# Designing a nanobody against a BON domain-containing protein

Our target is a BON domain-containing protein from Planctomycetota: MLGKQGIPDKVLQKKVNQRLVRAGLGSGCSIAATVRNGQVTLSGMLQRDNQRRAVLRAASGVDGVKQVVDQLKVQIRKTYGKG

Our starting nanobody, numbered sequentially like the target, is: QVQLVESGGGLVQAGDSLRLSCAASGRTSSKYNMAWFRQAPGKEREFVAAITSRGGGPYYADSVRGRFTISKDNAKNTVNLRMNSLKSEDTAIYYCAANAKYDIVISEYDGYYDYWGQGTQVTVSS

Computed backbone of the complex, before any changes:
């Protein structure tokens, strides 16, 4: 129930959400963070795979977070070549 | 710069156990987040299990939770996957993967991992 040394998961949840907003992701992304005992699970959809790094950095940088589990997916587009 | 070598694959019967090992050549595994992925013929590569560089809380795909156990052996510089109660659905090439990014991050996304072994075949017959 509590995160790092008495930090409630609800408090960590708010901090993680704030950092995700500040990561500068566009309106086309839908990301959910679930916090349990200091573990943050990230799920949802990114527009582009190169956004993943910013999301992982944002979540892992929050004081009290003990582990980040990345379950993010990218919208599938059938294209050849690279973005 | 790490080289990963898997071992322990083979042919077994349903219900058997098998232990896979992943050795980091000349490097310590303590600095890497480590994961196992698998790929069956005609299917996409899928996440199996992972453990952080610090050895923090192992994480498993739902399909193997309760049957598989990932662990680190820092003295031998290896990461192991103990597979119990094997099913025909577990037949696949098993790959060990690693990176040194963000020491508390585990990812189900195979593109997160920079280093890969060549794989070891596990075949489970009925």

Nothing here has been made or tested, so every structure and binding effect is a prediction.

## 1. Y102F, S107R and Y109W

After these replacements, predicted binding deteriorates sharply. In the starting binder's CDR3, Y102 rests against the target's R57, S107 hydrogen-bonds to its D70, and Y109 contacts its D49 and R52. The variant has no reliable pose, so we cannot tell which change matters.

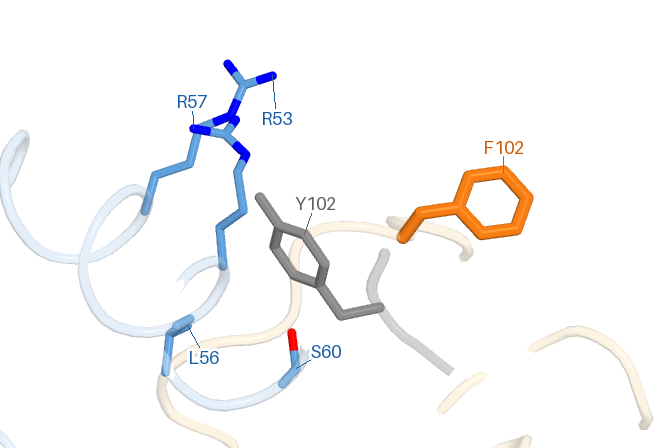
Y102F overlaid on the parent's pose near target R53, L56, R57 and S60, with the old side chain gray, the new one orange and target residues blue. Here and below, any dashes link polar atoms that lie close in one sampled model; some don't hold up in repeat predictions, and the text doesn't count them.

## 2. N99D and K101R

Bearing this CDR3 pair, the binder is predicted to bind much more strongly. Neither position held a steady contact before. D99 still has none, while R101 now lies against the target's helical R53. Arginines can stack their flat ends despite their shared charge, which may help, though either replacement could be responsible. This becomes the parent sequence.

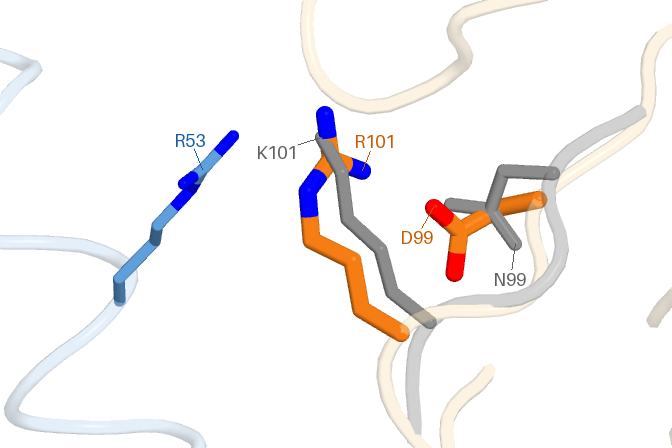
N99D and K101R, with target R53.

## 3. G56R, G57N and I106R

Next come these three, and the prediction is a large regression from the parent sequence. In CDR2, R56 finds no steady partner, while N57 hydrogen-bonds to the target's Q67. In CDR3, R106 keeps isoleucine's backbone bonds to target V68 and D70 and adds hydrogen bonds to Q39 and Q67. These gains don't explain the loss; perhaps the CDR2 turn needs glycine's flexibility.

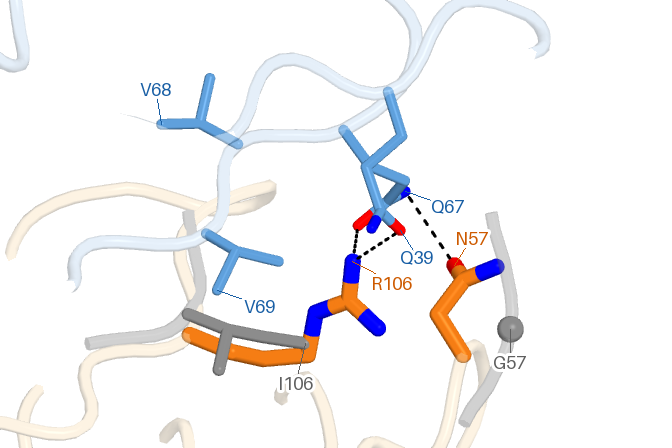
I106R and G57N, with target Q39, Q67, V68 and V69.

## 4. G55H, V105I and S107N

Consider this trio: relative to the parent sequence, predicted affinity is greatly lowered. The binder's G55 only grazed target K66 and Q67, V105 sat against L56, and S107 bonded to D70. Every replacement adds bulk, so crowding is plausible, but no dependable pose emerges to show it.

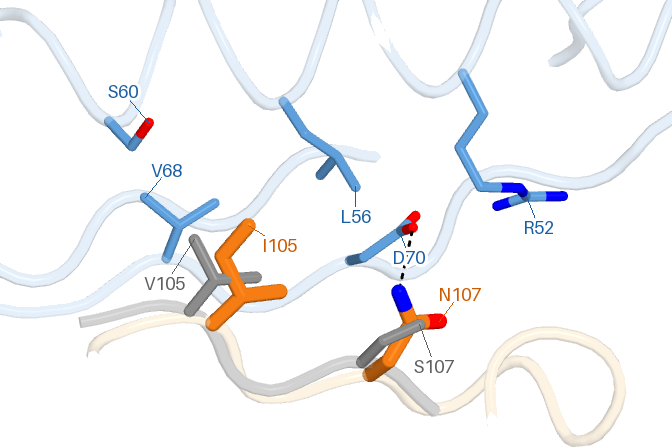
V105I and S107N, with target R52, L56, S60, V68 and D70.

## 5. Y102I and Y109D

These two make the binder bind far worse in the model. I102 keeps tyrosine's contact with target R57 and adds L56. D109 forms a salt bridge with target R52, but also puts a negative charge beside D49. The neutral tyrosine touched both, and may better suit a patch of mixed charge.

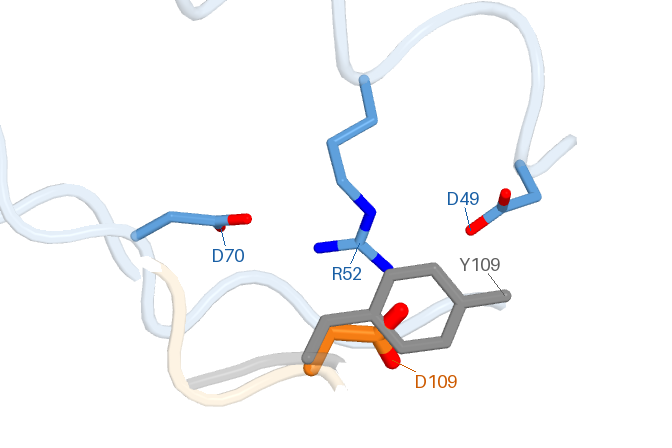
Y109D, with target D49, R52 and D70.

## 6. S107D and E108P

Predicted binding deteriorates greatly with this pair, and no trustworthy pose remains. In the parent sequence, S107's side chain and E108's backbone both bond to the target's D70. Aspartate would bring a like charge to that acid, and proline has no backbone NH to donate, so either could be disruptive.

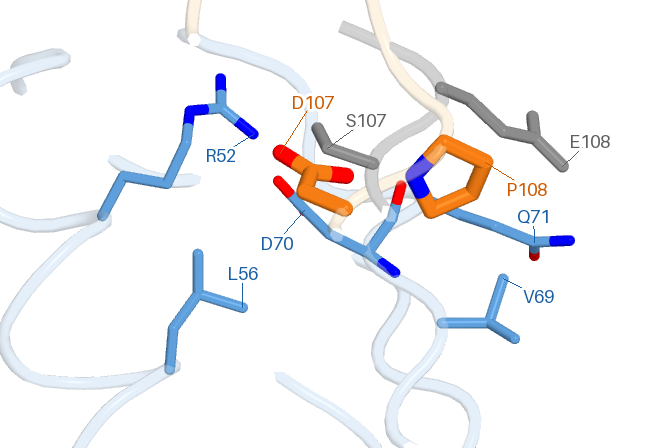
S107D and E108P overlaid on the parent's pose, with target R52, L56, V69, D70 and Q71.

## 7. Y59L and R101D

Carrying these replacements, the binder is expected to bind much less strongly. In CDR2, L59 still touches the target's V69 but loses tyrosine's hydrogen bond to Q71. D101 trades arginine's packing against target R53 for a salt bridge. Notice that pairing opposite charges is not enough to save this variant.

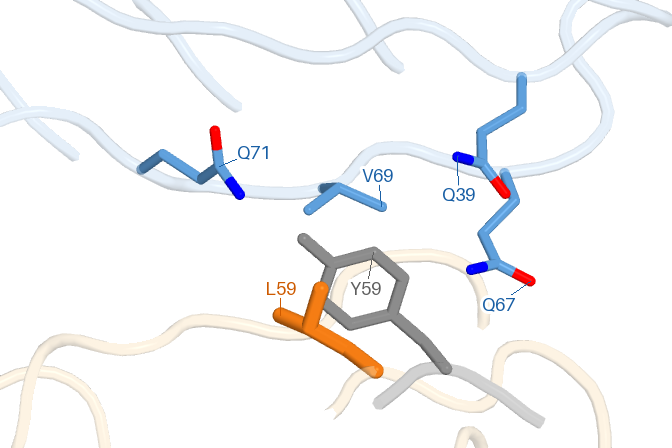
Y59L, with target Q39, Q67, V69 and Q71.

## 8. S107H, Y109G and D114N

Here the prediction is a regression from the parent sequence. H107 preserves the hydrogen bond to target D70, and position 114 makes no steady contact either way. G109 gives up the ring that covered target D49 and R52. The binder's Y112 picks up D49, but its R101 stops packing against R53, so lost helix coverage may be the cost.

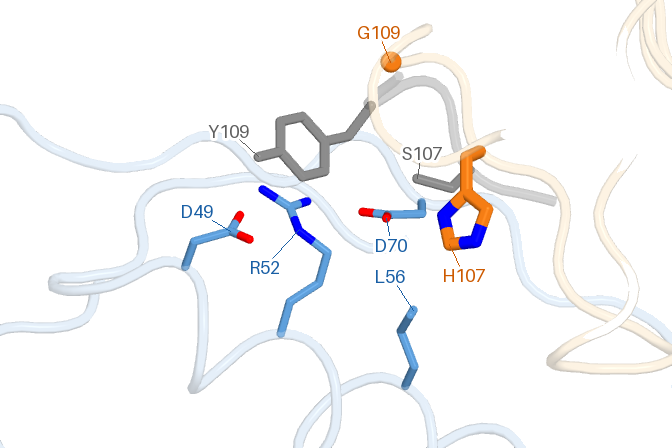
S107H and Y109G, with target D49, R52, L56 and D70.

## 9. Y59V and I106H

Take this pair, and computed affinity falls far below that of the parent sequence. V59 scarcely reaches target V69 and cannot bond to Q71. H106 keeps the backbone pairing but loses isoleucine's contact with target Q67. Both changes thin the packing along the target's strand, a likely reason for the drop.

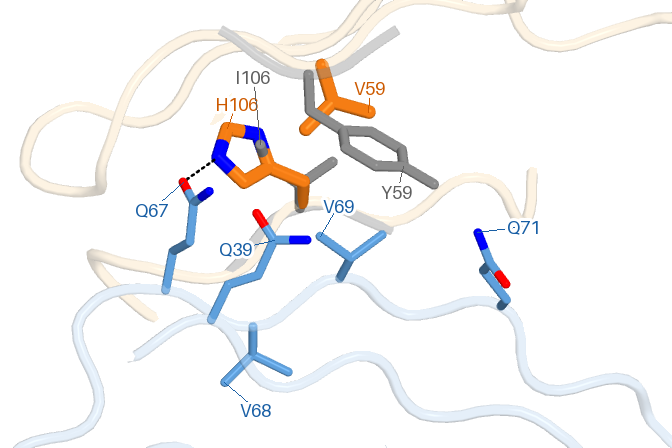
I106H and Y59V, with target Q39, Q67, V68, V69 and Q71.

## 10. T52N and Y112H

Together, these make predicted binding worse. In CDR2, N52 hydrogen-bonds to target Q67, which threonine only brushed. In CDR3, the smaller H112 nearly loses tyrosine's contact with target L56, and R101 no longer packs against R53. The lost packing may outweigh the new bond.

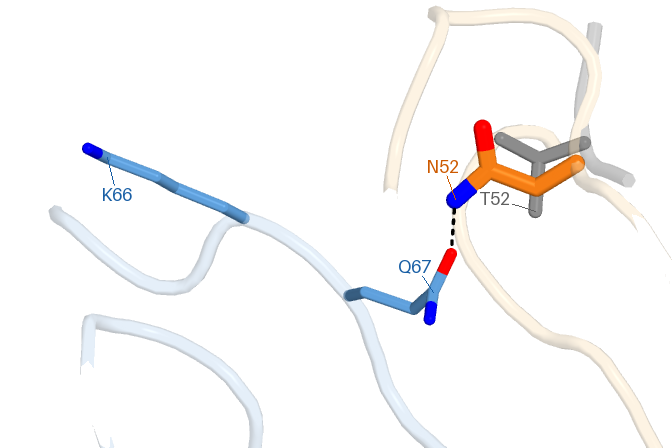
T52N, with target K66 and Q67.

## 11. K31R, N33T and E108L

After these replacements, predicted binding improves. Positions 31 and 33, in CDR1, have no steady target contact before or after. L108 loses glutamate's hydrogen bond to target Q71 but still rests against it, and keeps the backbone bond to D70. Removing a negative charge near D70 may help, although the CDR1 changes could act indirectly. This is our new parent sequence.

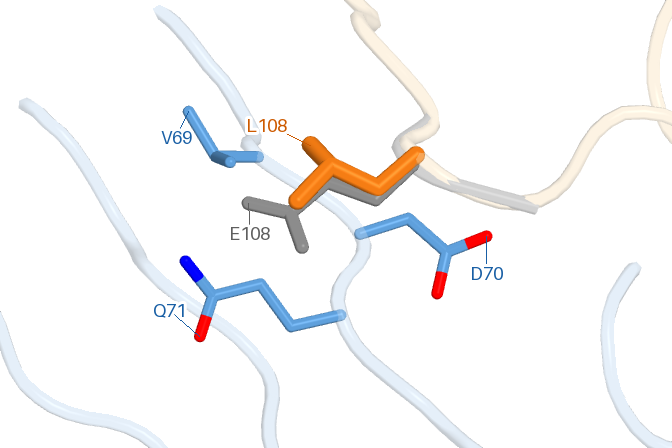
E108L, with target V69, D70 and Q71.

## 12. Y59F, I106V and S107A

With these three, the binder is modelled as binding much less strongly. V106 keeps the backbone pairing. F59 and A107 still touch target V69 and D70, respectively, but each lacks a hydroxyl, so the side-chain hydrogen bonds to Q71 and D70 disappear. That suggests at least one of those bonds matters.

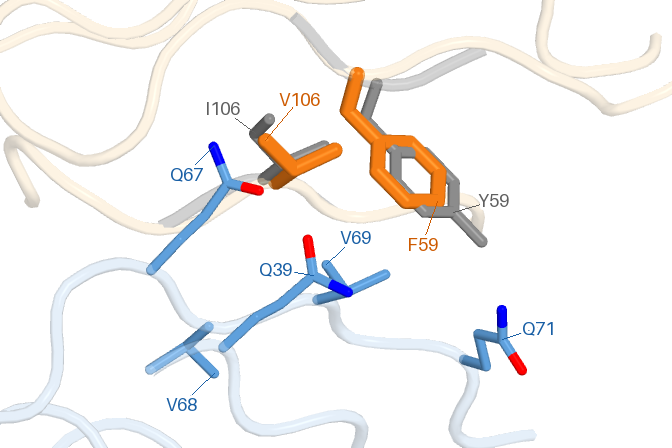
I106V and Y59F, with target Q39, Q67, V68, V69 and Q71.

## 13. V105F, L108P and Y109V

For this variant, the prediction is a steep regression, with no convincing pose. F105 adds bulk where valine met target L56, P108 threatens the backbone bond to D70, and V109 removes the ring beside D49 and R52. We cannot separate their effects.

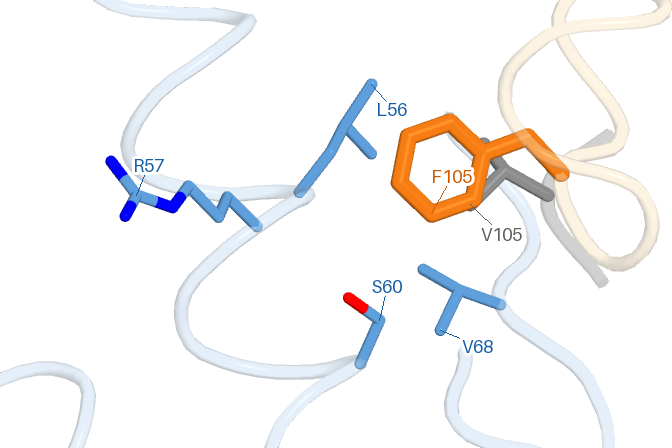
V105F, with target L56, R57, S60 and V68.

## 14. Y59E, I106W and S107Y

Now consider these three: expected affinity is drastically lowered. E59 removes the ring that lay on target V69, while W106 and Y107 put large rings into the stretch that paired with V68 and D70. Crowding is possible, but the pose is too uncertain to say.

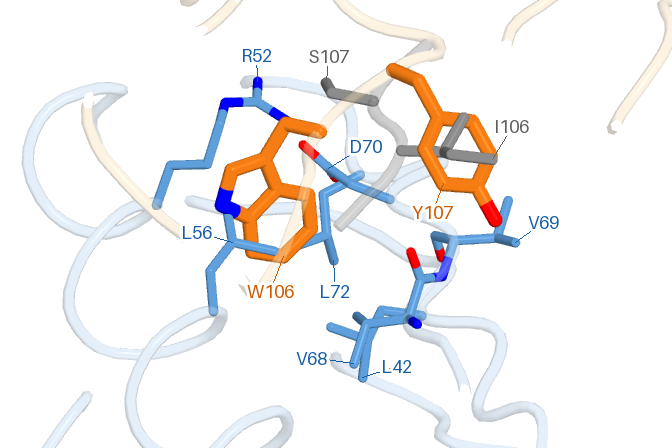
I106W and S107Y overlaid on the parent's pose, with target R52, L56, V68, V69 and D70.

## 15. T52D, Y59F and L108F

These replacements make the binder bind far worse, by prediction. The pose shifts, and none of the new residues holds a steady contact. Gone are the grips of positions 59 and 108 on the target's V69 to Q71 stretch, along with binder G57's backbone bond to Q67. The combination appears to unseat both loops.

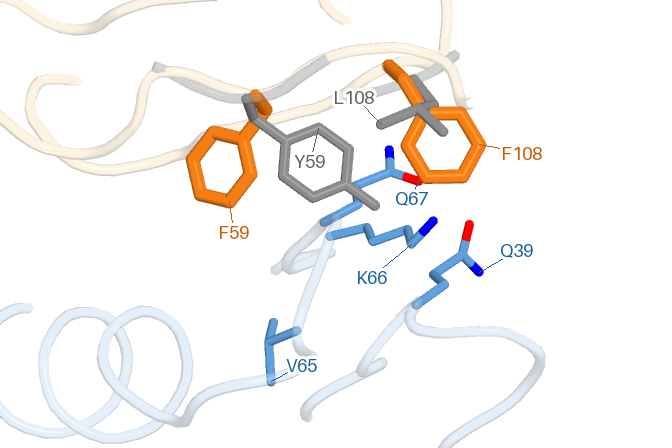
Y59F and L108F, with the parent overlaid on the new pose near target Q39, V65, K66 and Q67.

## 16. T52N, V105W and I106S

Predicted binding deteriorates severely after these changes. N52 again bonds to target Q67, and S106 keeps the backbone pairing. W105 reaches beyond valine's partner, target L56, to R57, S60 and V68. Yet the pose moves and binder G56 loses its backbone bond to Q67, so the large ring may be displacing the binder.

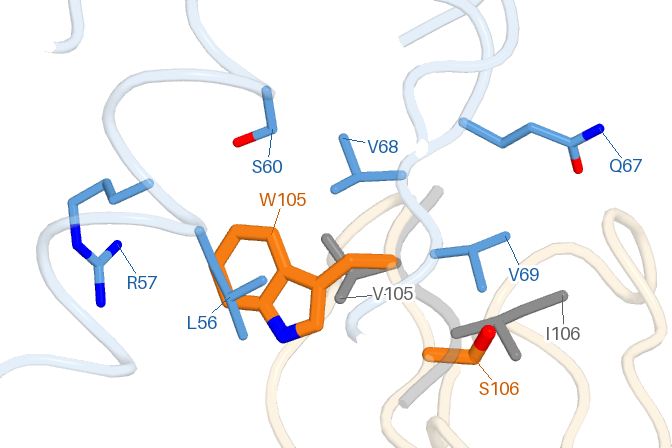
V105W and I106S, with target L56, R57, S60, Q67, V68 and V69.

## What this target wants

Our best design is variant 11, which carries K31R, N33T, N99D, K101R and E108L. It is predicted to bind far better than the starting nanobody, through a confidently modelled interface.

Its sequence is: QVQLVESGGGLVQAGDSLRLSCAASGRTSSRYTMAWFRQAPGKEREFVAAITSRGGGPYYADSVRGRFTISKDNAKNTVNLRMNSLKSEDTAIYYCAADARYDIVISLYDGYYDYWGQGTQVTVSS

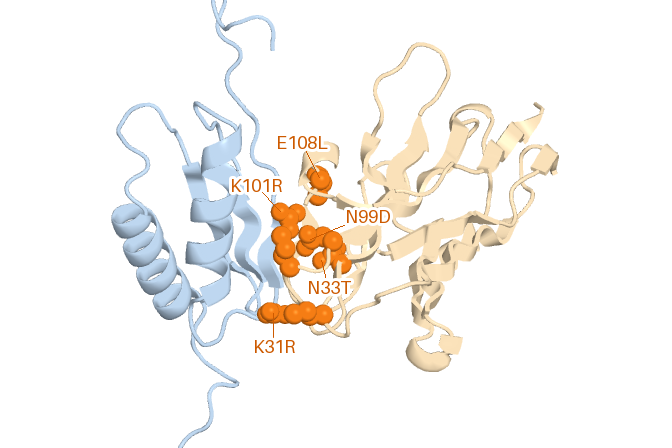
The final complex, with the target pale blue, the binder pale orange and side chains that differ from the start as orange spheres.

The predictions favor a CDR3 that pairs like an extra strand, with the backbones of I104, I106 and L108 bonding to target V68 and D70. Along it, they favor isoleucine at 104 against target S60 and K66, compact valine at 105 against L56, isoleucine at 106, a small hydroxyl at 107 for D70, and leucine at 108 against Q71.

On the target's helical face, they favor binder tyrosines at 109, over D49 and R52, and at 112, against L56, with arginine at 101 near R53. In CDR2, they favor glycines at 56 and 57, whose backbones bond to target Q67, and tyrosine at 59, whose ring covers V69 while its hydroxyl reaches Q71.

They argue against proline at 108, extra bulk at 105 or 107, losing the hydroxyl at 59, and adding acids at 101 or 109 just to make salt bridges. Every variant changes several residues at once, so each of these preferences remains an inference.